Designing a minibinder for a Clostridiaceae nucleotidyltransferase

A tyrosine on one of the target's helices offers a binder both an aromatic ring and a hydrogen-bonding hydroxyl. Around it, this nucleotidyltransferase from Clostridiaceae presents a mixture of greasy and charged side chains. Every structure and binding change described here is a computer prediction, not an observation.

The target sequence is: MIKFGKVDFSKIINNFPKLKNVFSSYGDKIIVAYLFGSCHTKKITPLSDIDFAVLFDYSLTKEEMQKLEQEIFLKITDVLKTDEIDFVILNNAPLSMKYGVIKNKEIIYYSNKLKVVDFESSIVTRYLDFKPIRDEINNEFLRKMIGG

Our starting design, 74 residues long, is: MDKNFERKVAKAVNKALEEIDDDDDDDDDDFFVMPKAISELAEIAEGANKEERKILRSLLRALKSKYVEKYRKR

Co-folded model of the target and the binder:
């Protein structure tokens, strides 16, 4: 029977070393693995999943990353005894997703400090470059729609 | 400039600057504070006005540059 239950935070805390071991077994193929989203926040809803995000080494192909994701997913479900998890491959994710992850995350594993700093700082820098245009457009649009 | 902005930025980067200046290389898990600093700067960026965004952009560039310089020497 497939279980679609709520995530038990004590399972995450109690199994954090095993989760770290899953990611670390891949060595340099994983630049960084994150835990993020609602499972890390103060509120849990019935639709809340455990959200993992991984940045794979830039030398890996899309096919290789997808294969590794499937392997890691199965290992994490075995560790946590649930398949109510989401997994994000950061390498080709939209900027908005990357920004959301790094804004409120916990690092489970990393292989290279410099690559992590480069990745995270570039996301914020790109966000800063984009934000002024988005805010100006949104404000003008809203004023026209609601009369001011 | 908002004094709350200056205080938040200073708090966010002080420990990261200590990590950059620290020559101790055996504490990767204990002293890798740069990701937390970047998370805090990202939160500040969400509410930043035009002038504050310029400051944040310059700061991030400077922090990244100092971090790259530290690890390029290794």
């Amino acid at each position: 029977m497939i279980k679609f239950g709520k995530v038990d935070f004590s399972k995450i805390i109690n199994n954090f070393p095993k989760l770290k071991n899953v990611f670390s077994s891949y060595g340099d193929k994983i630049i960084v693995a994150y835990l993020f989203g609602s499972c890390h926040t103060k509120k849990i809803t019935p639709l809340s999943d455990i959200d993992f995000a991984v940045l794979f080494d830039y030398s890996l192909t899309k096919e290789e990353m997808q294969k590794l994701e499937q392997e890691i997913f199965l290992k994490i479900t075995d560790v946590l005894k649930t398949d109510e998890i989401d997994f994000v491959i950061l390498n080709n994710a939209p900027l908005s997703m990357k920004y959301g992850v790094i804004k409120n995350k916990e690092i489970i594993y990393y292989s290279n400090k410099l690559k992590v700093v480069d990745f995270e700082s570039s996301i914020v820098t790109r966000y800063l470059d984009f934000k002024p245009i988005r805010d100006e457009i949104n404000n003008e649009f809203l004023r026209k729609m609601i009369g001011g | 400039m908002d004094k709350n902005f200056e205080r938040k930025v200073a708090k966010a980067v002080n420990k990261a600057l200590e990590e950059i200046d620290d020559d101790d290389d055996d504490d990767d898990d204990d002293f890798f504070v740069m990701p937390k600093a970047i998370s805090e700067l990202a939160e500040i960026a969400e509410g930043a006005n035009k002038e504050e965004r310029k400051i944040l952009r310059s700061l991030l560039r400077a922090l990244k540059s100092k971090y790259v310089e530290k690890y390029r020497k290794r």

The binder's second helix runs past that tyrosine, the target's Y99, and a neighboring strand, while its third lies along the target from K113 to P132. Every change is made to the current lead, initially the starting design.

We begin with D29→E and L60→Y. The binder's D29, in the second helix, forms a salt bridge with target K20, and its L60, in the third, rests on target V124. The pair is predicted to be severely damaging, and no reliable complex emerges. The tyrosine may be too bulky, but we cannot separate the two changes.

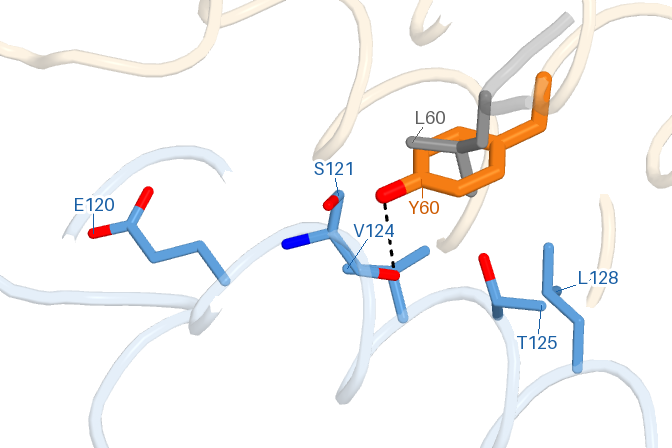
L60→Y beside target E120, S121, V124, T125 and L128, with the old side chain gray, the new one orange and target residues blue. Throughout, dashed lines are the polar contacts of just the one model drawn; only those that persist from model to model count as bonds in the text.

L56→F alters a third-helix leucine that lies against target L128. This variant scores far below the current lead and has no dependable placement. Phenylalanine is also hydrophobic, so its larger, rigid ring is the likely problem.

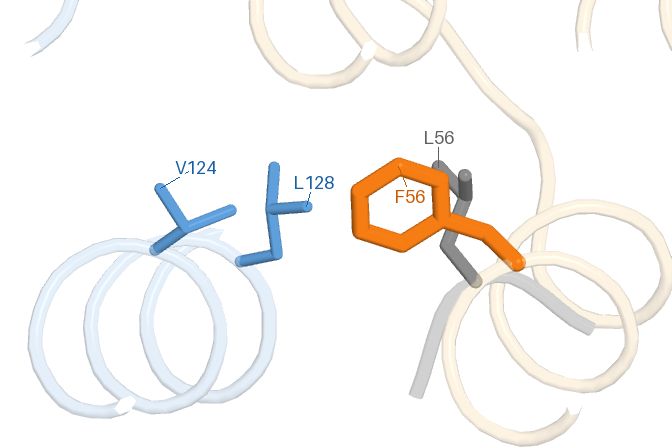
L56→F with target V124 and L128.

Now take A42→E, in the second helix. The alanine nestles against target Y99 and K103, and its backbone hydrogen-bonds to Y99. The calculation strongly disfavors the change and cannot settle on a binding mode. A spot that suits a methyl group probably has little room for a long, charged side chain.

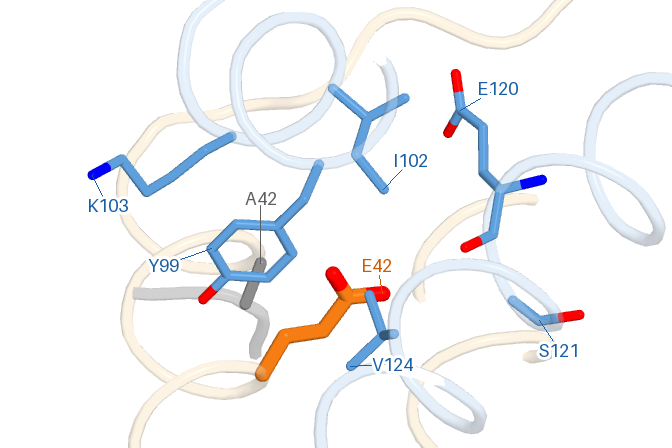
A42→E, laid onto the earlier design's pose, with target residues including Y99, I102, K103 and V124.

One turn away we have S39→W. The serine hydrogen-bonds to target K105 and to the backbone of target I102. The variant is a much poorer predicted binder, with an uncertain pose. An indole ring presumably cannot reproduce a small hydroxyl's close polar contacts.

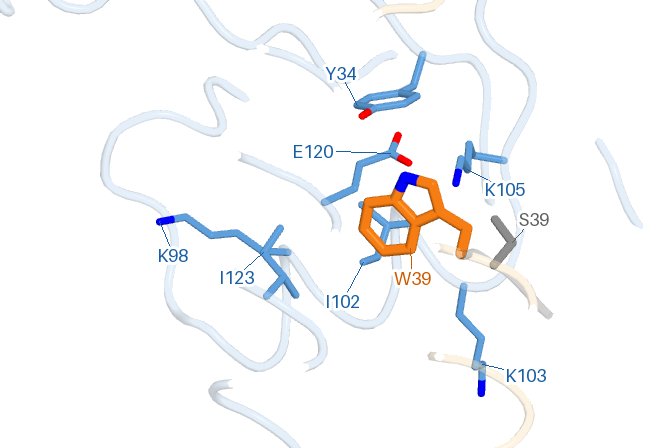
S39→W, laid onto the earlier design's pose, with target residues including I102, K103 and K105.

L60→F returns to the leucine on target V124. It is predicted to be highly deleterious, again without a trustworthy complex. With no accompanying change, this suggests that an aromatic ring here is enough to spoil the fit.

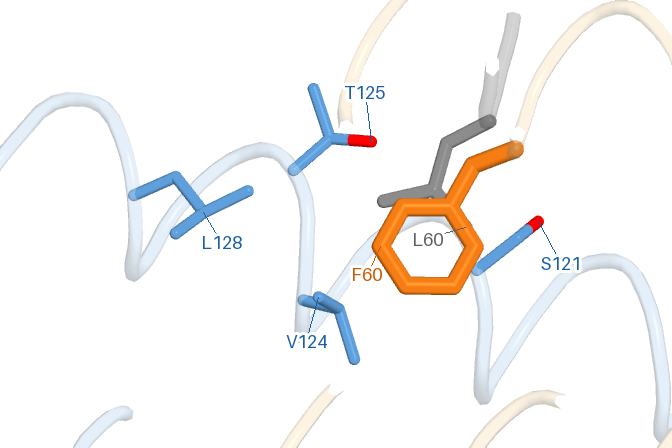
L60→F with target S121, V124, T125 and L128.

The next variant combines D28→Q and S39→E in the second helix. D28 hydrogen-bonds through its backbone to target Y110, and S39 bonds to target I102 and K105. It scores below the current lead, and its placement is unreliable. Glutamate might seem a natural partner for K105, yet it may be too long here; the glutamine could also be responsible.

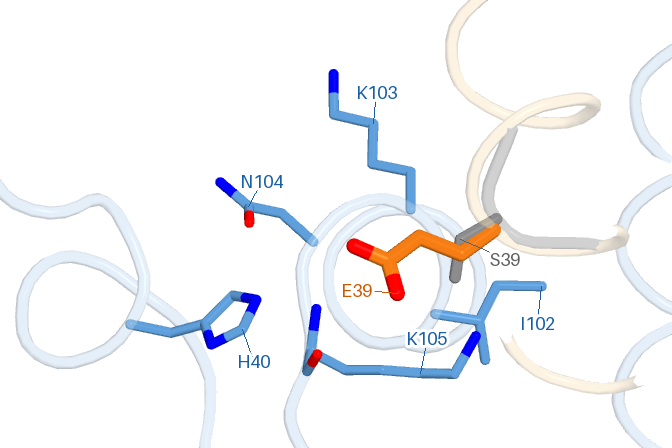
S39→E with target H40, I102, K103, N104 and K105.

P35→S replaces a second-helix proline that touches target I107 and makes a backbone hydrogen bond to target K105. The change is predicted to be highly advantageous, and this variant becomes the current lead. Serine keeps the backbone bond and adds hydrogen bonds to target K105 and E120, probably satisfying two charged groups that proline's ring could not. Nearby, binder F31 gains contact with target I107 and Y110, while binder F32 loses target K113 and V116.

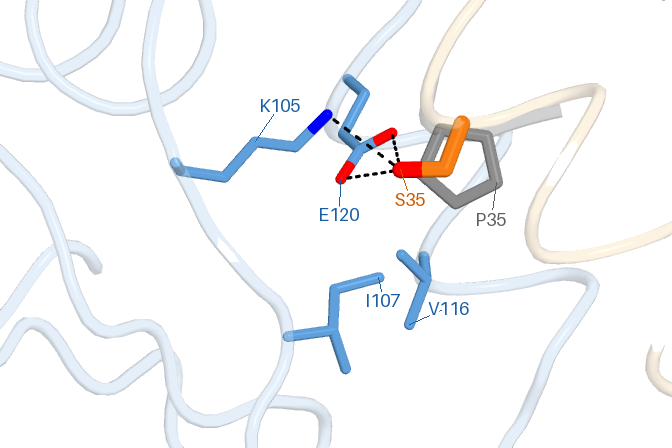
P35→S with target K105, I107, V116 and E120.

Consider D28→E with A42→V. D28 now hydrogen-bonds to target Y110 and pairs with target K113, while A42 still sits against target Y99 and K103. This is a far poorer predicted binder. The glutamate hardly reaches either partner, and the valine adds contacts with target I102 and V124. Lost polar bonds, crowding by valine, or both could be the cause.

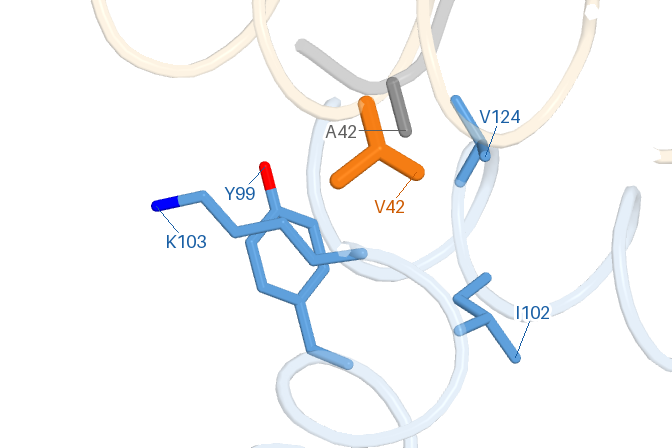
A42→V with target Y99, I102, K103 and V124.

Then come D27→S and L59→T. D27, in a loop, makes a backbone hydrogen bond to target K113, and L59, in the third helix, has no lasting target contact. The calculation favors the pair, so both are carried forward. The serine only grazes K113 and the threonine makes no steady contact, which leaves the gain unexplained.

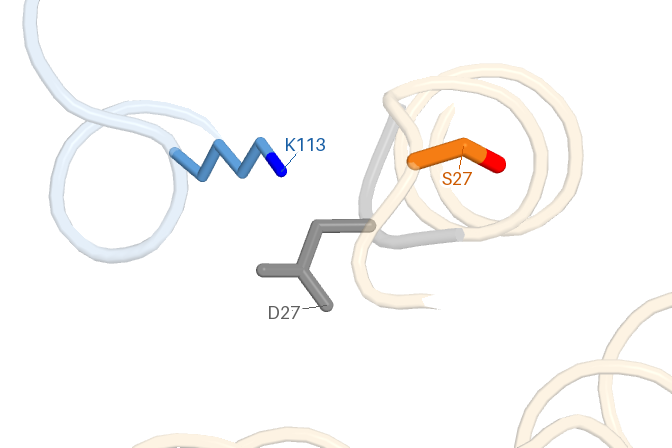
D27→S with target K113.

S39→W now appears in this newer background, where the serine still bonds to target I102 and K105. It is predicted to be very damaging. This time there is a pose: tryptophan leans on target K103 and hydrogen-bonds to its backbone, but both original bonds are gone. The new contacts appear to be a poor substitute.

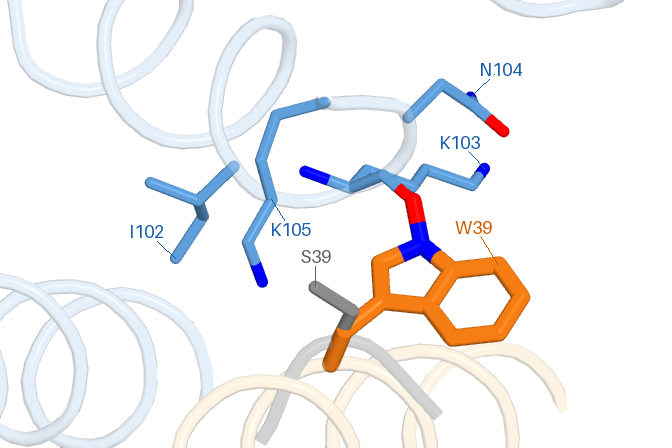
S39→W with target I102, K103, N104 and K105.

In the third helix we pair R53→I with L56→I. Both old residues touch target L128, and R53 also meets target P132. Together the changes are predicted to be neutral, and neither is kept. Both isoleucines retain L128, and I53 trades P132 for target K131. Each change may matter little, or they may cancel.

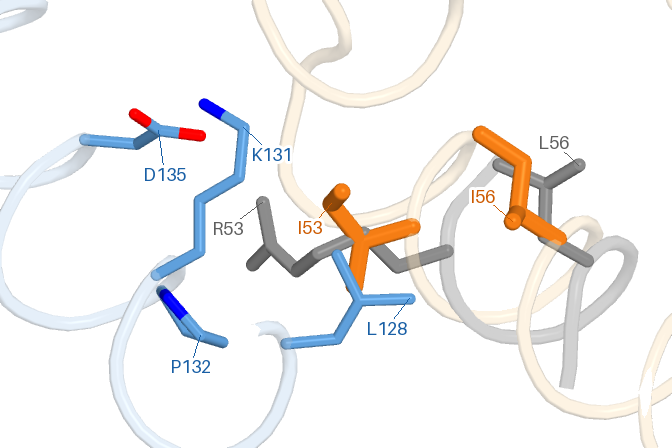
R53→I and L56→I with target L128, K131, P132 and D135.

Next are A42→P and R72→M. A42 lies against target Y99 and K103, whereas R72, in the third helix, has no stable partner. The variant scores far below the current lead. Proline contacts target Y99, V124 and Y127 but loses the backbone hydrogen bond to Y99, and methionine just brushes target L114. Proline's tendency to distort helices makes it the likelier cause, though it is not tested alone.

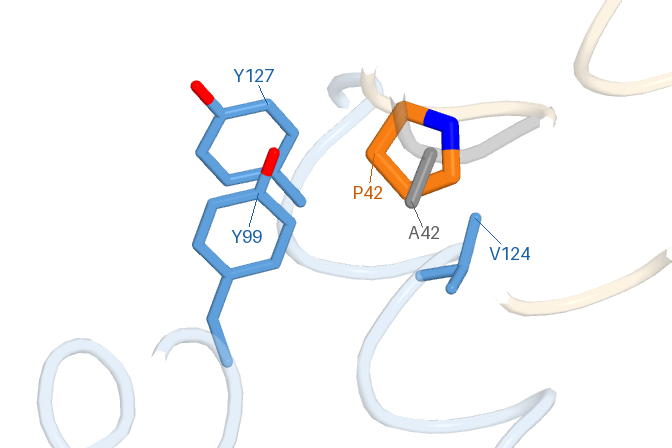
A42→P, with the old binder laid onto the new pose, beside target Y99, V124 and Y127.

What about R53→I alone, replacing the arginine on target L128 and P132? It is predicted to be beneficial and joins the current lead. Isoleucine contacts target L128, K131 and P132, plausibly covering their nonpolar surfaces without putting a positive charge near the lysine. The comparison suggests that L56→I offset this gain earlier.

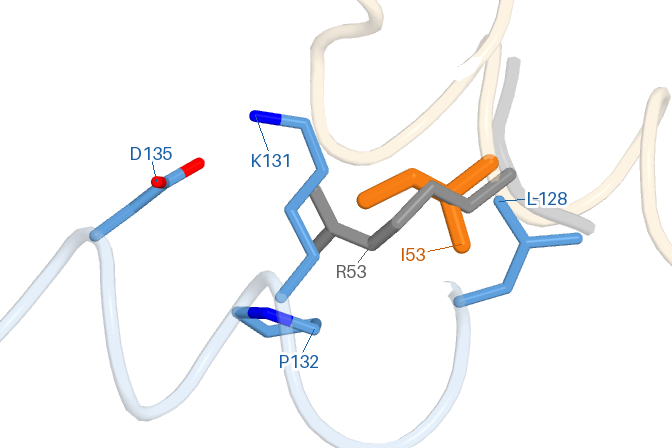
R53→I with target L128, K131, P132 and D135.

R57→K concerns a third-helix arginine that rests on target L128 and forms a salt bridge with target D129. The change is predicted to be tolerated, without displacing the current lead. Lysine preserves both interactions, so either long, positive side chain seems to serve.

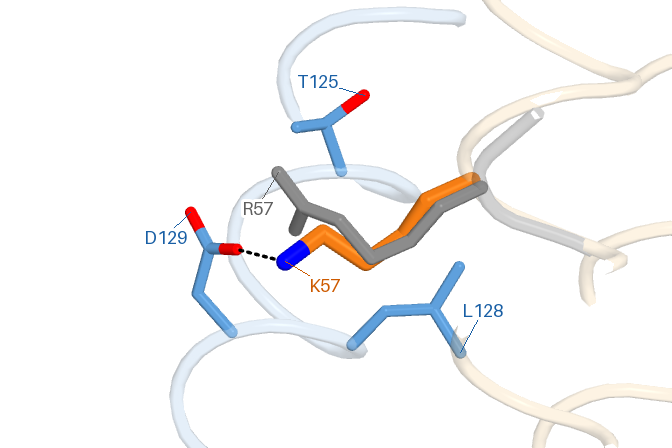
R57→K with target T125, L128 and D129.

A16→V lies in the first helix, where the alanine has no persistent target contact. The variant scores about level with the current lead and is not kept. Valine also stays off the interface, which probably explains the indifference.

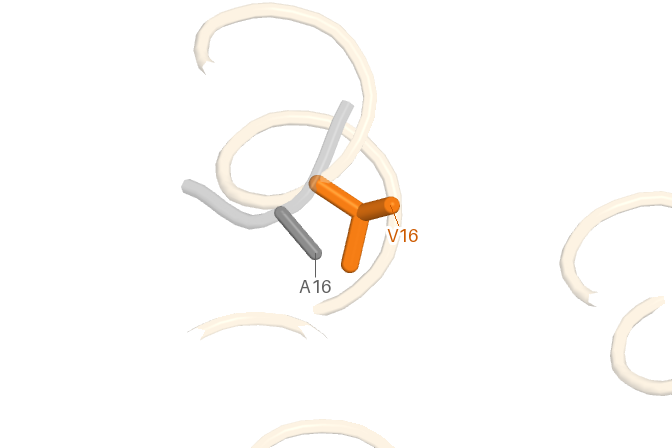
A16→V, with no target residue close enough to be drawn.

We turn to E43→R and K50→P. E43, in the second helix, touches target K103, while K50, in the third, has no steady partner. The pair is predicted to be neutral, and the current lead stands. Arginine adds hydrogen bonds to target N104 and the K103 backbone, and proline stays clear of the target. Perhaps placing a positive charge beside K103 offsets those bonds.

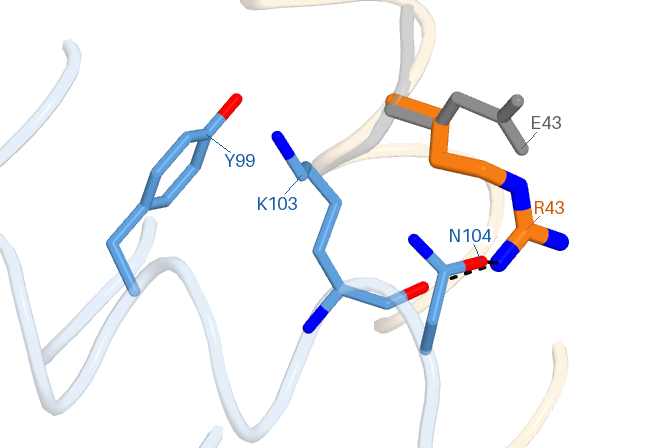
E43→R with target Y99, K103 and N104.

L60→A changes the leucine that now sits against target S121 and V124. The calculation heavily disfavors it. Alanine scarcely reaches target S121, V124 or T125, probably leaving a gap. Taken with the aromatic variants, this points to a space sized for leucine.

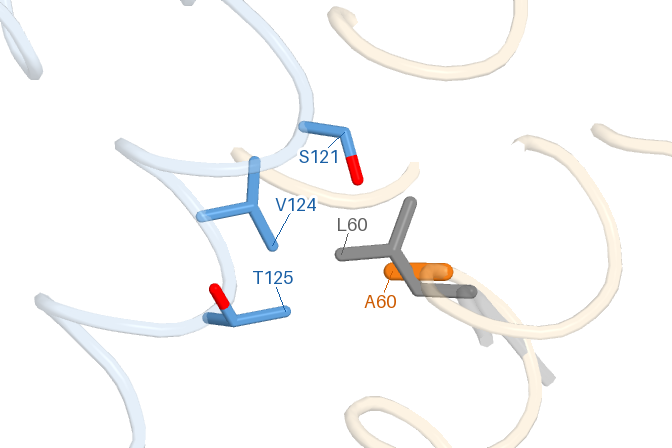
L60→A with target S121, V124 and T125.

The best design carries D27→S, P35→S, R53→I and L59→T. It is a far better predicted binder than the start, with a confidently modelled interface.

Its sequence is: MDKNFERKVAKAVNKALEEIDDDDDDSDDDFFVMSKAISELAEIAEGANKEEIKILRSTLRALKSKYVEKYRKR

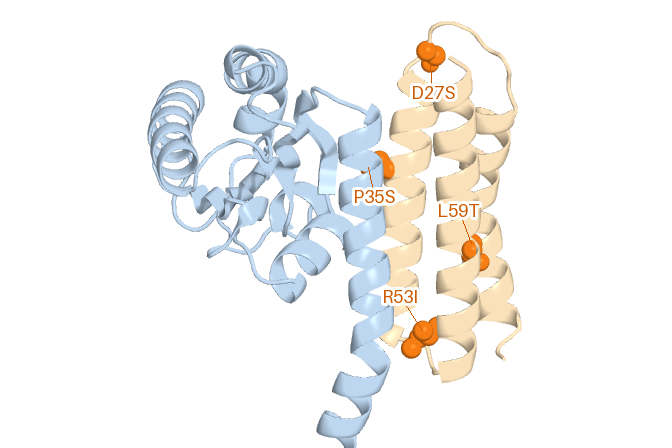
The final complex, with the target pale blue, the binder pale orange and side chains that differ from the start as orange spheres.

So what does this target want? Along the binder's second helix, the predictions favor small residues: serine at 35 to bond with target K105 and E120, serine at 39 for target K105 and the I102 backbone, and alanine at 42 against target Y99. Along the third, they favor aliphatic side chains: isoleucine at 53 and leucine at 56 around target L128, and leucine at 60 on target V124. Binder position 57 accepts arginine or lysine opposite target D129.

The modelled interface also uses binder F31 and F32 on target I107 and Y110, binder Y67 and Y71 on target L114, and salt bridges from binder D28, E46 and K64 to target K113, K103 and D118, respectively, though none of these is tested individually. The predictions argue against aromatic rings at binder positions 39, 56 and 60, against shrinking 60 to alanine, and against glutamate, and possibly any larger residue, at 42. They reward side chains that fit the available space more than those that simply add contacts.